# Nanobody design against the ribosomal silencing factor RsfS (Chloroflexota)

Target, RsfS: MNKLENSNSLDLSRRIVDIASDQKADDILLLDVRSQIYYTDFLVFFSMDTDRQINAVVRDIESQLKANGNTLYTKEGLAENGWVVMDFFDVIVHIFKPEVREIYQLEKFFEFGTELVRMI

Starting nanobody: QVQLQESGGGLVQAGGSLRLSCAASGSIDRILLMGWYRQAPGKLRELVAAILDVGITNYADSVKGRFTISRDNAKNTVYLQMNSLKAEDTAVYYCNALVLQDGSLDSYWGQGTQVTVSS

Structure prediction before any mutation:
């Protein structure tokens, strides 16, 4: 059923990684958590240095995924606070300024997940 | 608009135990993450343990097996049970909460509570 709306959640997550990479995001991590938690399939983490960069990548991800039939469920956080979360149900995207990422070390909560992508 | 109140610090002998508490109050829709950080003199602040609203935890390697973090979502309170304390655990311990309110996601810190482990 849901595969007709997305080719699959892995393809969606890979598209997000590509968008982040094209936007020059740092330290991109894609984790597969399908077998480990129930509320999502994939987690994407990456860093951007400025409010402008975060806002631009958020807009780009939302626009490209909407054109592909993937609707953003929620967006939480503000670029100025250095942490934005985009929830696409099967994929959750965490966008950080580097200093905020170091404080929370959110990806360490999910060390049980499988790293599919890690880009510096 | 959000306040964190820490309690439970103090002086304890090596091998002993302490339990830290931190209660969040104010205008709160949801607390995504609560945690404990510590800072010893001359060192950088480091994560000790944190817990997500969904119950997933993260522990520093140096405290795994000795410390246990838990939270009471109804009371917006996080606890840190510290067992088998060592001299290197001596530090100021800070509570942290990542709070969702009206679509905004903001970080709040406590004032810190001193933990001193005597050998």
């Amino acid at each position: 059923m849901n595969k007709l709306e997305n080719s699959n959640s892995l393809d969606l997550s890979r598209r997000i990684v590509d968008i982040a990479s094209d936007q020059k995001a740092d330290d991109i991590l894609l984790l597969d958590v399908r077998s480990q938690i129930y509320y999502t399939d994939f987690l994407v983490f990456f860093s951007m240095d400025t409010d402008r960069q975060i806002n631009a990548v958020v807009r780009d991800i939302e626009s490209q995924l909407k054109a592909n039939g993937n609707t953003l469920y929620t967006k939480e956080g503000l670029a100025e606070n250095g942490w934005v979360v985009m929830d696409f149900f099967d994929v959750i995207v965490h966008i950080f300024k580097p200093e905020v990422r170091e404080i929370y070390q959110l990806e360490k909560f999910f060390e049980f997940g499988t790293e599919l992508v890690r880009m510096i | 608009q959000v306040q964190l109140q820490e309690s439970g610090g103090g002086l304890v002998q090596a091998g002993g135990s302490l339990r830290l508490s931190c209660a969040a109050s104010g205008s709160i829709d949801r607390i995504l993450l609560m945690g404990w950080y510590r800072q010893a003199p001359g060192k950088l602040r480091e994560l000790v343990a944190a817990i997500l609203d969904v119950g997933i935890t993260n522990y520093a390697d140096s405290v795994k097996g000795r410390f246990t973090i838990s939270r009471d979502n109804a009371k917006n309170t996080v606890y840190l049970q510290m067992n088998s304390l060592k001299a290197e655990d001596t530090a100021v311990y800070y509570c942290n909460a990542l709070v969702l309110q009206d679509g905004s996601l903001d970080s709040y810190w406590g004032q810190g509570t001193q933990v001193t482990v005597s050998s």

Residues are numbered sequentially along each chain. Every structure and outcome below is a model-based prediction, and none has been tested experimentally.

## CDR2 over Y39, F109 and F110

The first mutant carried V to T at position 54, in CDR2. The swap likely made the binder neither tighter nor looser than the incumbent, here the starting design, which was kept. V54 had rested against the target's Y39, and T54 did the same. The two side chains are similar in size, which may be why so little changed.

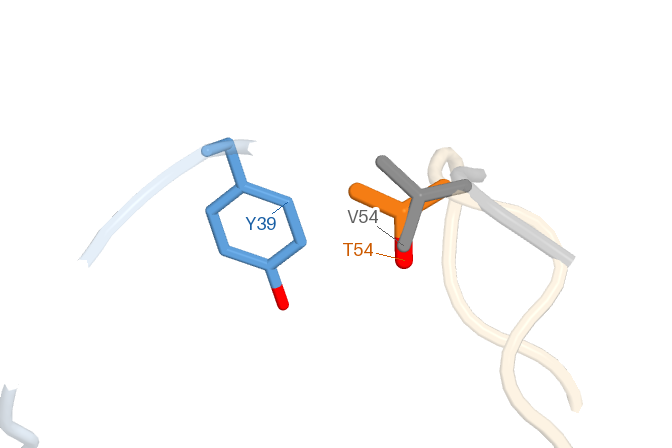
V to T at position 54 beside the target's Y39, with the old side chain in gray, the new one in orange and the target in blue. Dashes in these pictures mark polar contacts in a single prediction; some don't hold up in repeat predictions, and the text doesn't count them.

The next swap was I to L at position 56, also in CDR2. Computationally, this mutant bound favorably compared with the incumbent, and it was carried forward. I56 had sat against the target's F109 and F110; L56 kept both and also reached F112. The added nonpolar contact with a third aromatic residue probably helped.

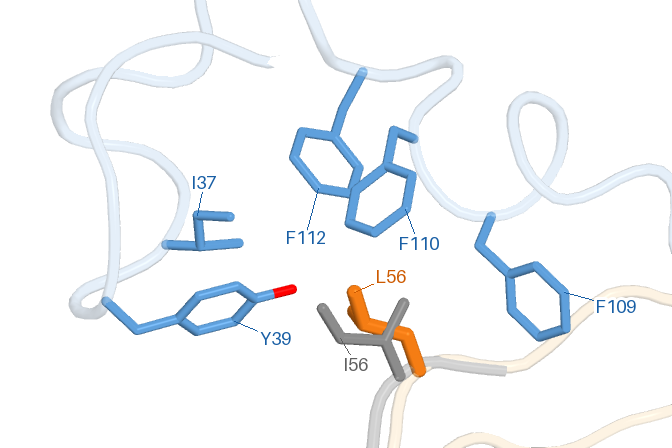
I to L at position 56, shown with target residues I37, Y39, F109, F110 and F112.

L to R at position 52 came next, again in CDR2. One would expect this mutant to bind the target far more weakly than the incumbent, so it was dropped. L52 had been buried against the target's L106, F109 and F110. With R52, the model could not place the binder reliably, so there are no new contacts to read. A positive charge is a poor match for such a nonpolar patch, which likely explains the drop.

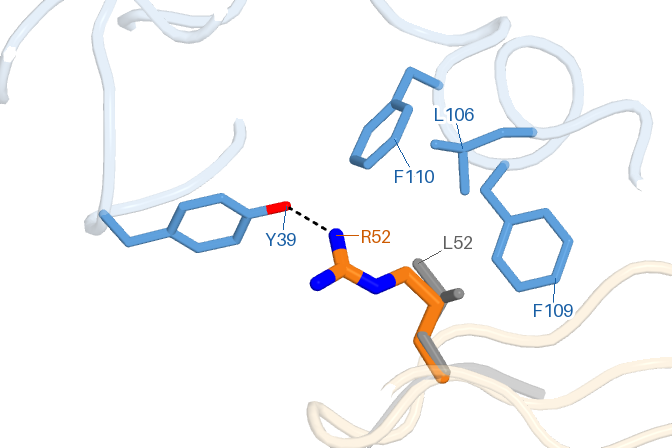
L to R at position 52, shown with target residues Y39, L106, F109 and F110.

## CDR1 beside Y104

In CDR1, the swap was L to T at position 33. The mutant was predicted to engage the target less tightly than the incumbent did, and it was set aside. L33 had lain against the target's Y104 and F109, whereas T33 held no lasting contact with the target. T is smaller and more polar, so it probably gave up nonpolar contact there.

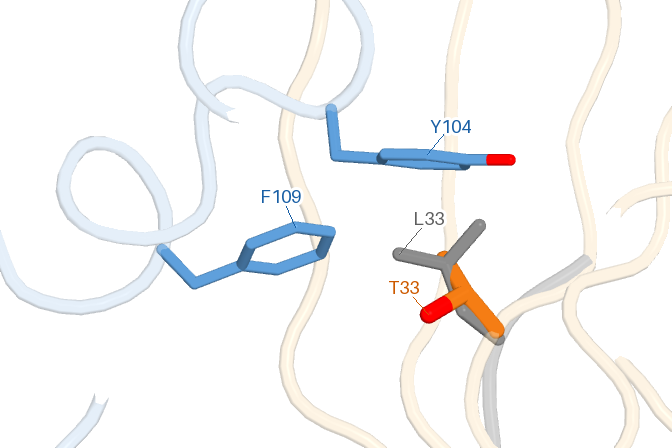
L to T at position 33, shown with target residues Y104 and F109.

Two swaps then came together: L to I at position 33 and S to D at position 104, in CDR3. The pair likely made a tighter binder than the incumbent, and both were carried forward. I33 touched the target's W83 and Y104, where L33 had touched Y104 and F109. D104 settled against the target's L78, which S104 had only grazed along with N81. Elsewhere, the binder's N96 gained a hydrogen bond and side-chain contact with the target's Y104, while L52 let go of L106. The added contacts at Y104 may have contributed, but the pair cannot be split into separate effects.

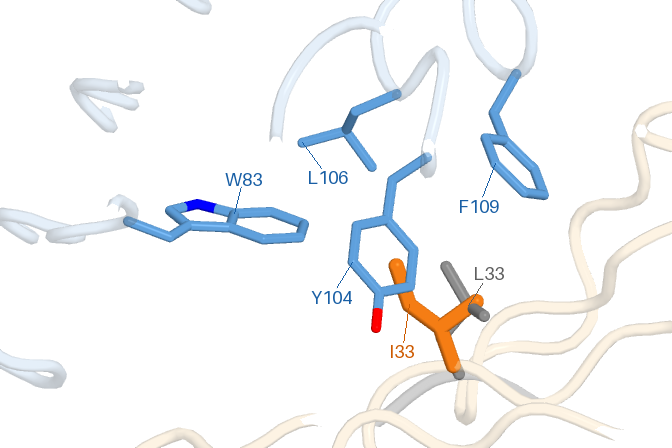
L to I at position 33, shown with target residues W83, Y104, L106 and F109.

## CDR2 and CDR3 around F109, W83 and E76

The next mutant combined T to D at position 57, in CDR2, with L to I at position 98, in CDR3. Computationally, it bound far less favorably than the incumbent, which stayed in place. Position 57 made only slight contact with the target's F109 before and after, and I98 still met W83 and Y104 as L98 had. The visible losses were at neighboring residues: I33 lost its contact with the target's Y104, and N96 lost both its hydrogen bond and its packing there. Those losses fit the weaker prediction, though which swap caused them is unknown.

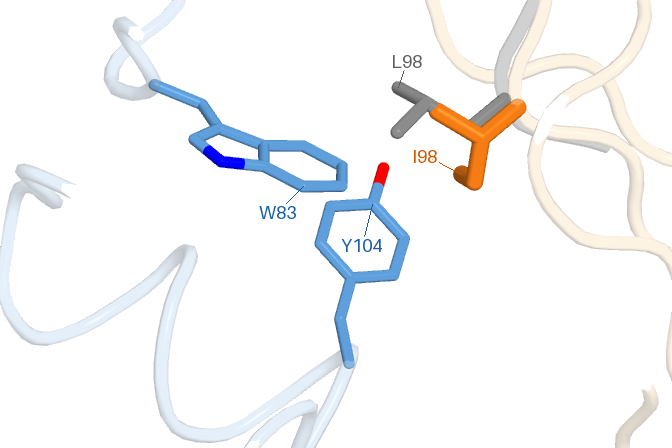
L to I at position 98, shown with target residues W83 and Y104.

L to F at position 56 was then paired with L to M at position 100, in CDR3. One would expect this mutant to bind the target more weakly than the incumbent, and it was not kept. F56 held the target's F109, F110 and F112 and added I37, while M100 stayed against E76 as L100 had. The binder's V54, however, lost its contact with Y39. The bulkier F may have disturbed that neighbor, but the two swaps were not tested apart.

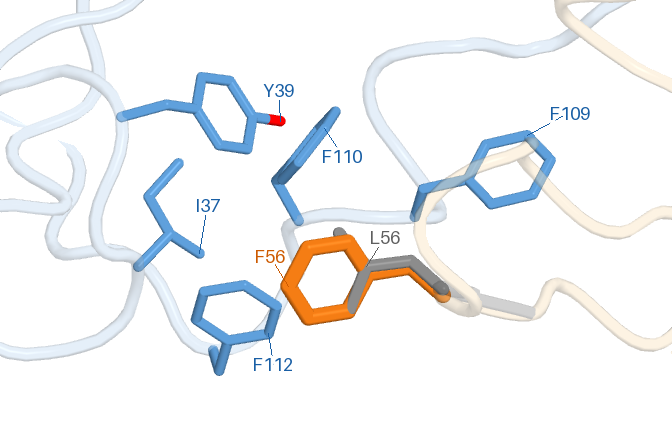
L to F at position 56, shown with target residues I37, Y39, F109, F110 and F112.

Another CDR3 pair followed: L to G at position 100 and L to F at position 105. This mutant was predicted to engage the target about as tightly as the incumbent did, so the incumbent stayed. G100 has no side chain and lost the contact with E76. F105 kept L105's contacts with the target's E76 and G77, added W83 and V85, and retained the backbone hydrogen bond to N81. L52 also regained L106. The larger aromatic side chain may have offset what was lost at position 100.

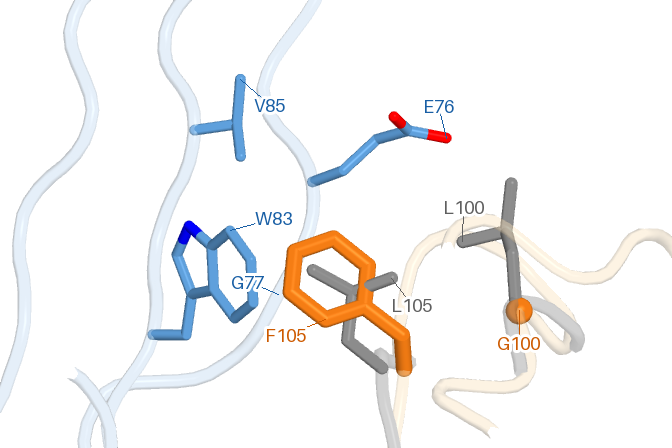
L to G at position 100 and L to F at position 105, shown with target residues E76, G77, W83 and V85.

Position 56 was then swapped alone, from L to I. This likely made a looser binder than the incumbent, and L56 was retained. I56 still met the target's F109 and F110 but no longer reached F112. L and I are equally nonpolar, so the difference probably lies in shape and reach.

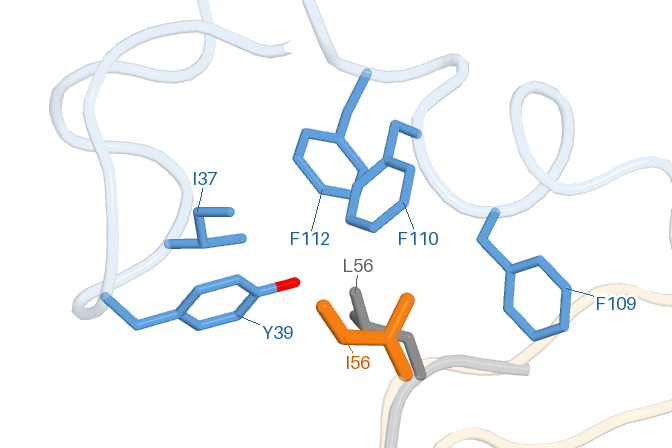
L to I at position 56, shown with target residues I37, Y39, F109, F110 and F112.

Position 100 was also swapped alone, from L to I. Computationally, this mutant bound comparably to the incumbent, which was left unchanged. Both side chains lay against the target's E76. They are alike in size and polarity, which may be why the swap mattered little.

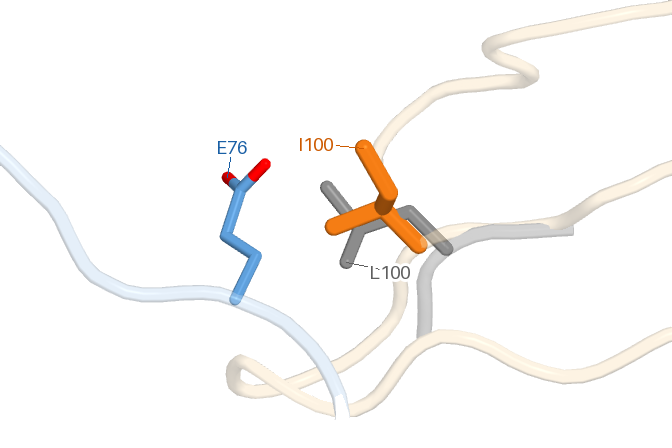
L to I at position 100, shown with the target's E76.

## CDR3 against W83, Y104 and L78

L to A at position 98 was the next swap. One would expect this mutant to bind the target far more tightly than the incumbent, and it was carried forward. A98 still touched the target's W83 and Y104, as L98 had. Around it, L32 gained W83, I33 gained F109 and D106 gained N81, while L105 lost its contact with G77 and its backbone hydrogen bond to N81. The smaller side chain may have let its neighbors settle closer, though the mixed contacts do not fully account for so large an effect.

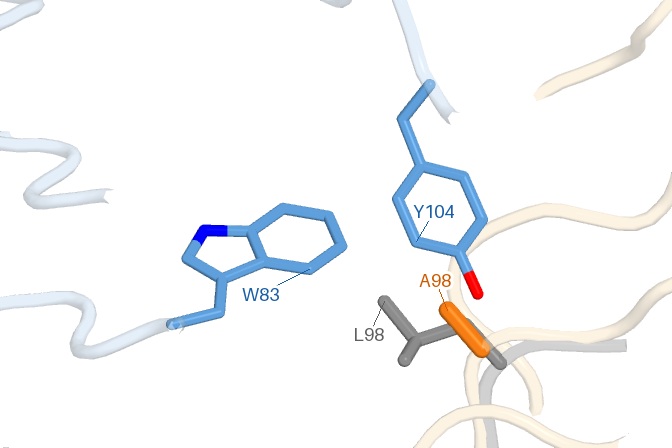
L to A at position 98, shown with target residues W83 and Y104.

T to N at position 57 and D to Y at position 104 were tried together. The mutant was predicted to engage the target less tightly than the incumbent did, and it was dropped. N57 grazed the target's F109 just as T57 had, and the new Y on the binder stayed against L78, as D104 had. Contacts were lost nearby: I33 and L56 both left F109, and D106 left N81. The bulk of Y may have pushed the loop out of place, but the swaps were not separated.

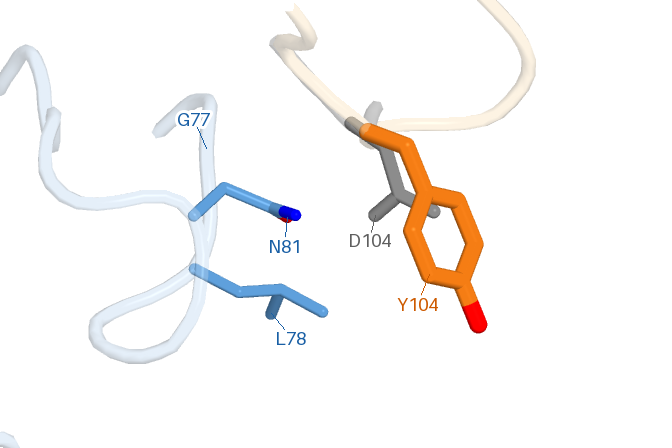
D to Y at position 104, shown with target residues G77, L78 and N81.

## Around F109 and along the CDR edges

The next pair was A to L at position 50, in CDR2, and N to L at position 96, in CDR3. Together they likely made the binder neither tighter nor looser than the incumbent, which was kept. L50 held the target's F109, as A50 had, and added Y104. L96 gave up N96's hydrogen bond to Y104 but kept contact with that residue and added I103, while I33 lost F109. Extra nonpolar contact may have paid for the lost hydrogen bond.

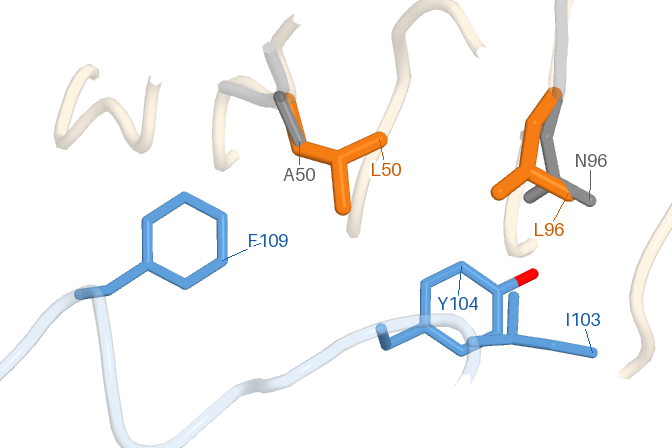
A to L at position 50 and N to L at position 96, shown with target residues I103, Y104 and F109.

I to V at position 51, in CDR2, was tested alone. Computationally, the mutant bound comparably to the incumbent, so nothing was carried forward. Both side chains only brushed the target's F109. A small trim at such a marginal contact would be expected to matter little.

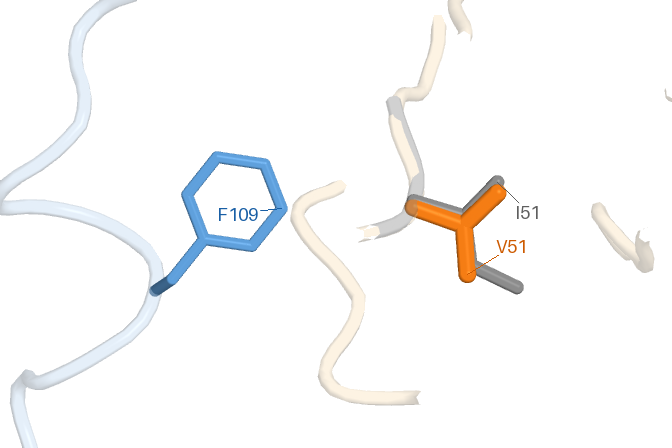
I to V at position 51, shown with the target's F109.

V to T at position 54 returned, now with D to V at position 104. One would expect this mutant to bind the target just as tightly as the incumbent, which again stayed. T54 made a weaker contact with the target's Y39 than V54 had, and V104 stayed against L78. D106 gained a hydrogen bond to N81, but L32 lost W83 and I33 lost F109. These gains and losses may roughly have canceled.

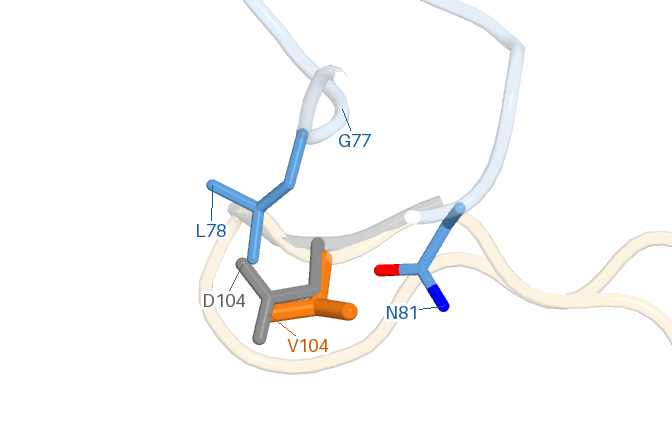
D to V at position 104, shown with target residues G77, L78 and N81.

V to L at position 54 was paired with N to E at position 58, both in CDR2. This mutant was predicted to engage the target less tightly than the incumbent did, and it was not kept. L54 still met the target's Y39. E58 kept N58's contact with F109 and added K108, a residue of opposite charge. Nothing in these contacts explains the weaker prediction, and neither swap can be singled out.

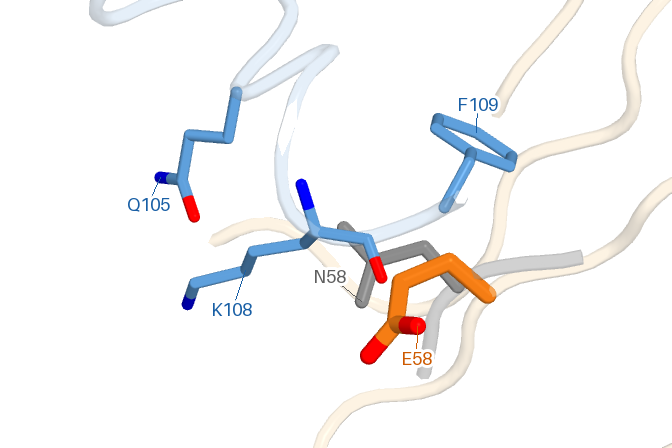
N to E at position 58, shown with target residues Q105, K108 and F109.

## The assembled interface

The best design overall was the mutant that introduced A98. It also carried I33, L56 and D104, and was predicted to bind far more tightly than the starting nanobody.

Best design: QVQLQESGGGLVQAGGSLRLSCAASGSIDRILIMGWYRQAPGKLRELVAAILDVGLTNYADSVKGRFTISRDNAKNTVYLQMNSLKAEDTAVYYCNAAVLQDGDLDSYWGQGTQVTVSS

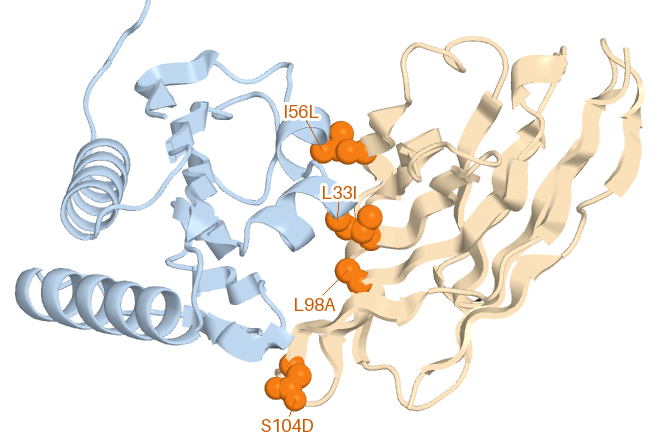
The whole complex, with the target in pale blue, the binder in pale orange and the side chains that differ from the start as orange spheres.

## What this target wants from a binder

The predictions favor a nonpolar CDR2 surface against the target's F109, F110 and F112. Position 56 gives the clearest lesson: L was preferred to I in both directions, and F did not help in the one pair that included it. Position 52 should stay nonpolar, since R there was strongly disfavored.

Around the target's W83 and Y104, position 33 wants a nonpolar side chain. T was unfavorable, while I did well alongside D104. Position 98 favors the small A over L; I fared badly there, but only together with D57.

Other positions look more forgiving. Position 100 accepted I, and G was tolerated beside F105. T was acceptable at position 54 and V at position 51. Position 104 accepted V alongside T54, so its negative charge does not seem essential; Y there came with a weaker prediction, but N57 was present too. L at positions 50 and 96 was tolerated as a pair.

Several modelled contacts were never tested by a swap: R30's salt bridge with the target's E76, the hydrogen bond from Y37's side chain to the backbone of I103, the backbone pairing of G103 with G77, S107's hydrogen bond to Y104, and W109's packing on I103. Keeping them is the cautious choice. The predictions argue most clearly against placing charge in the nonpolar patch at position 52, polar T at position 33, or unneeded bulk at position 98.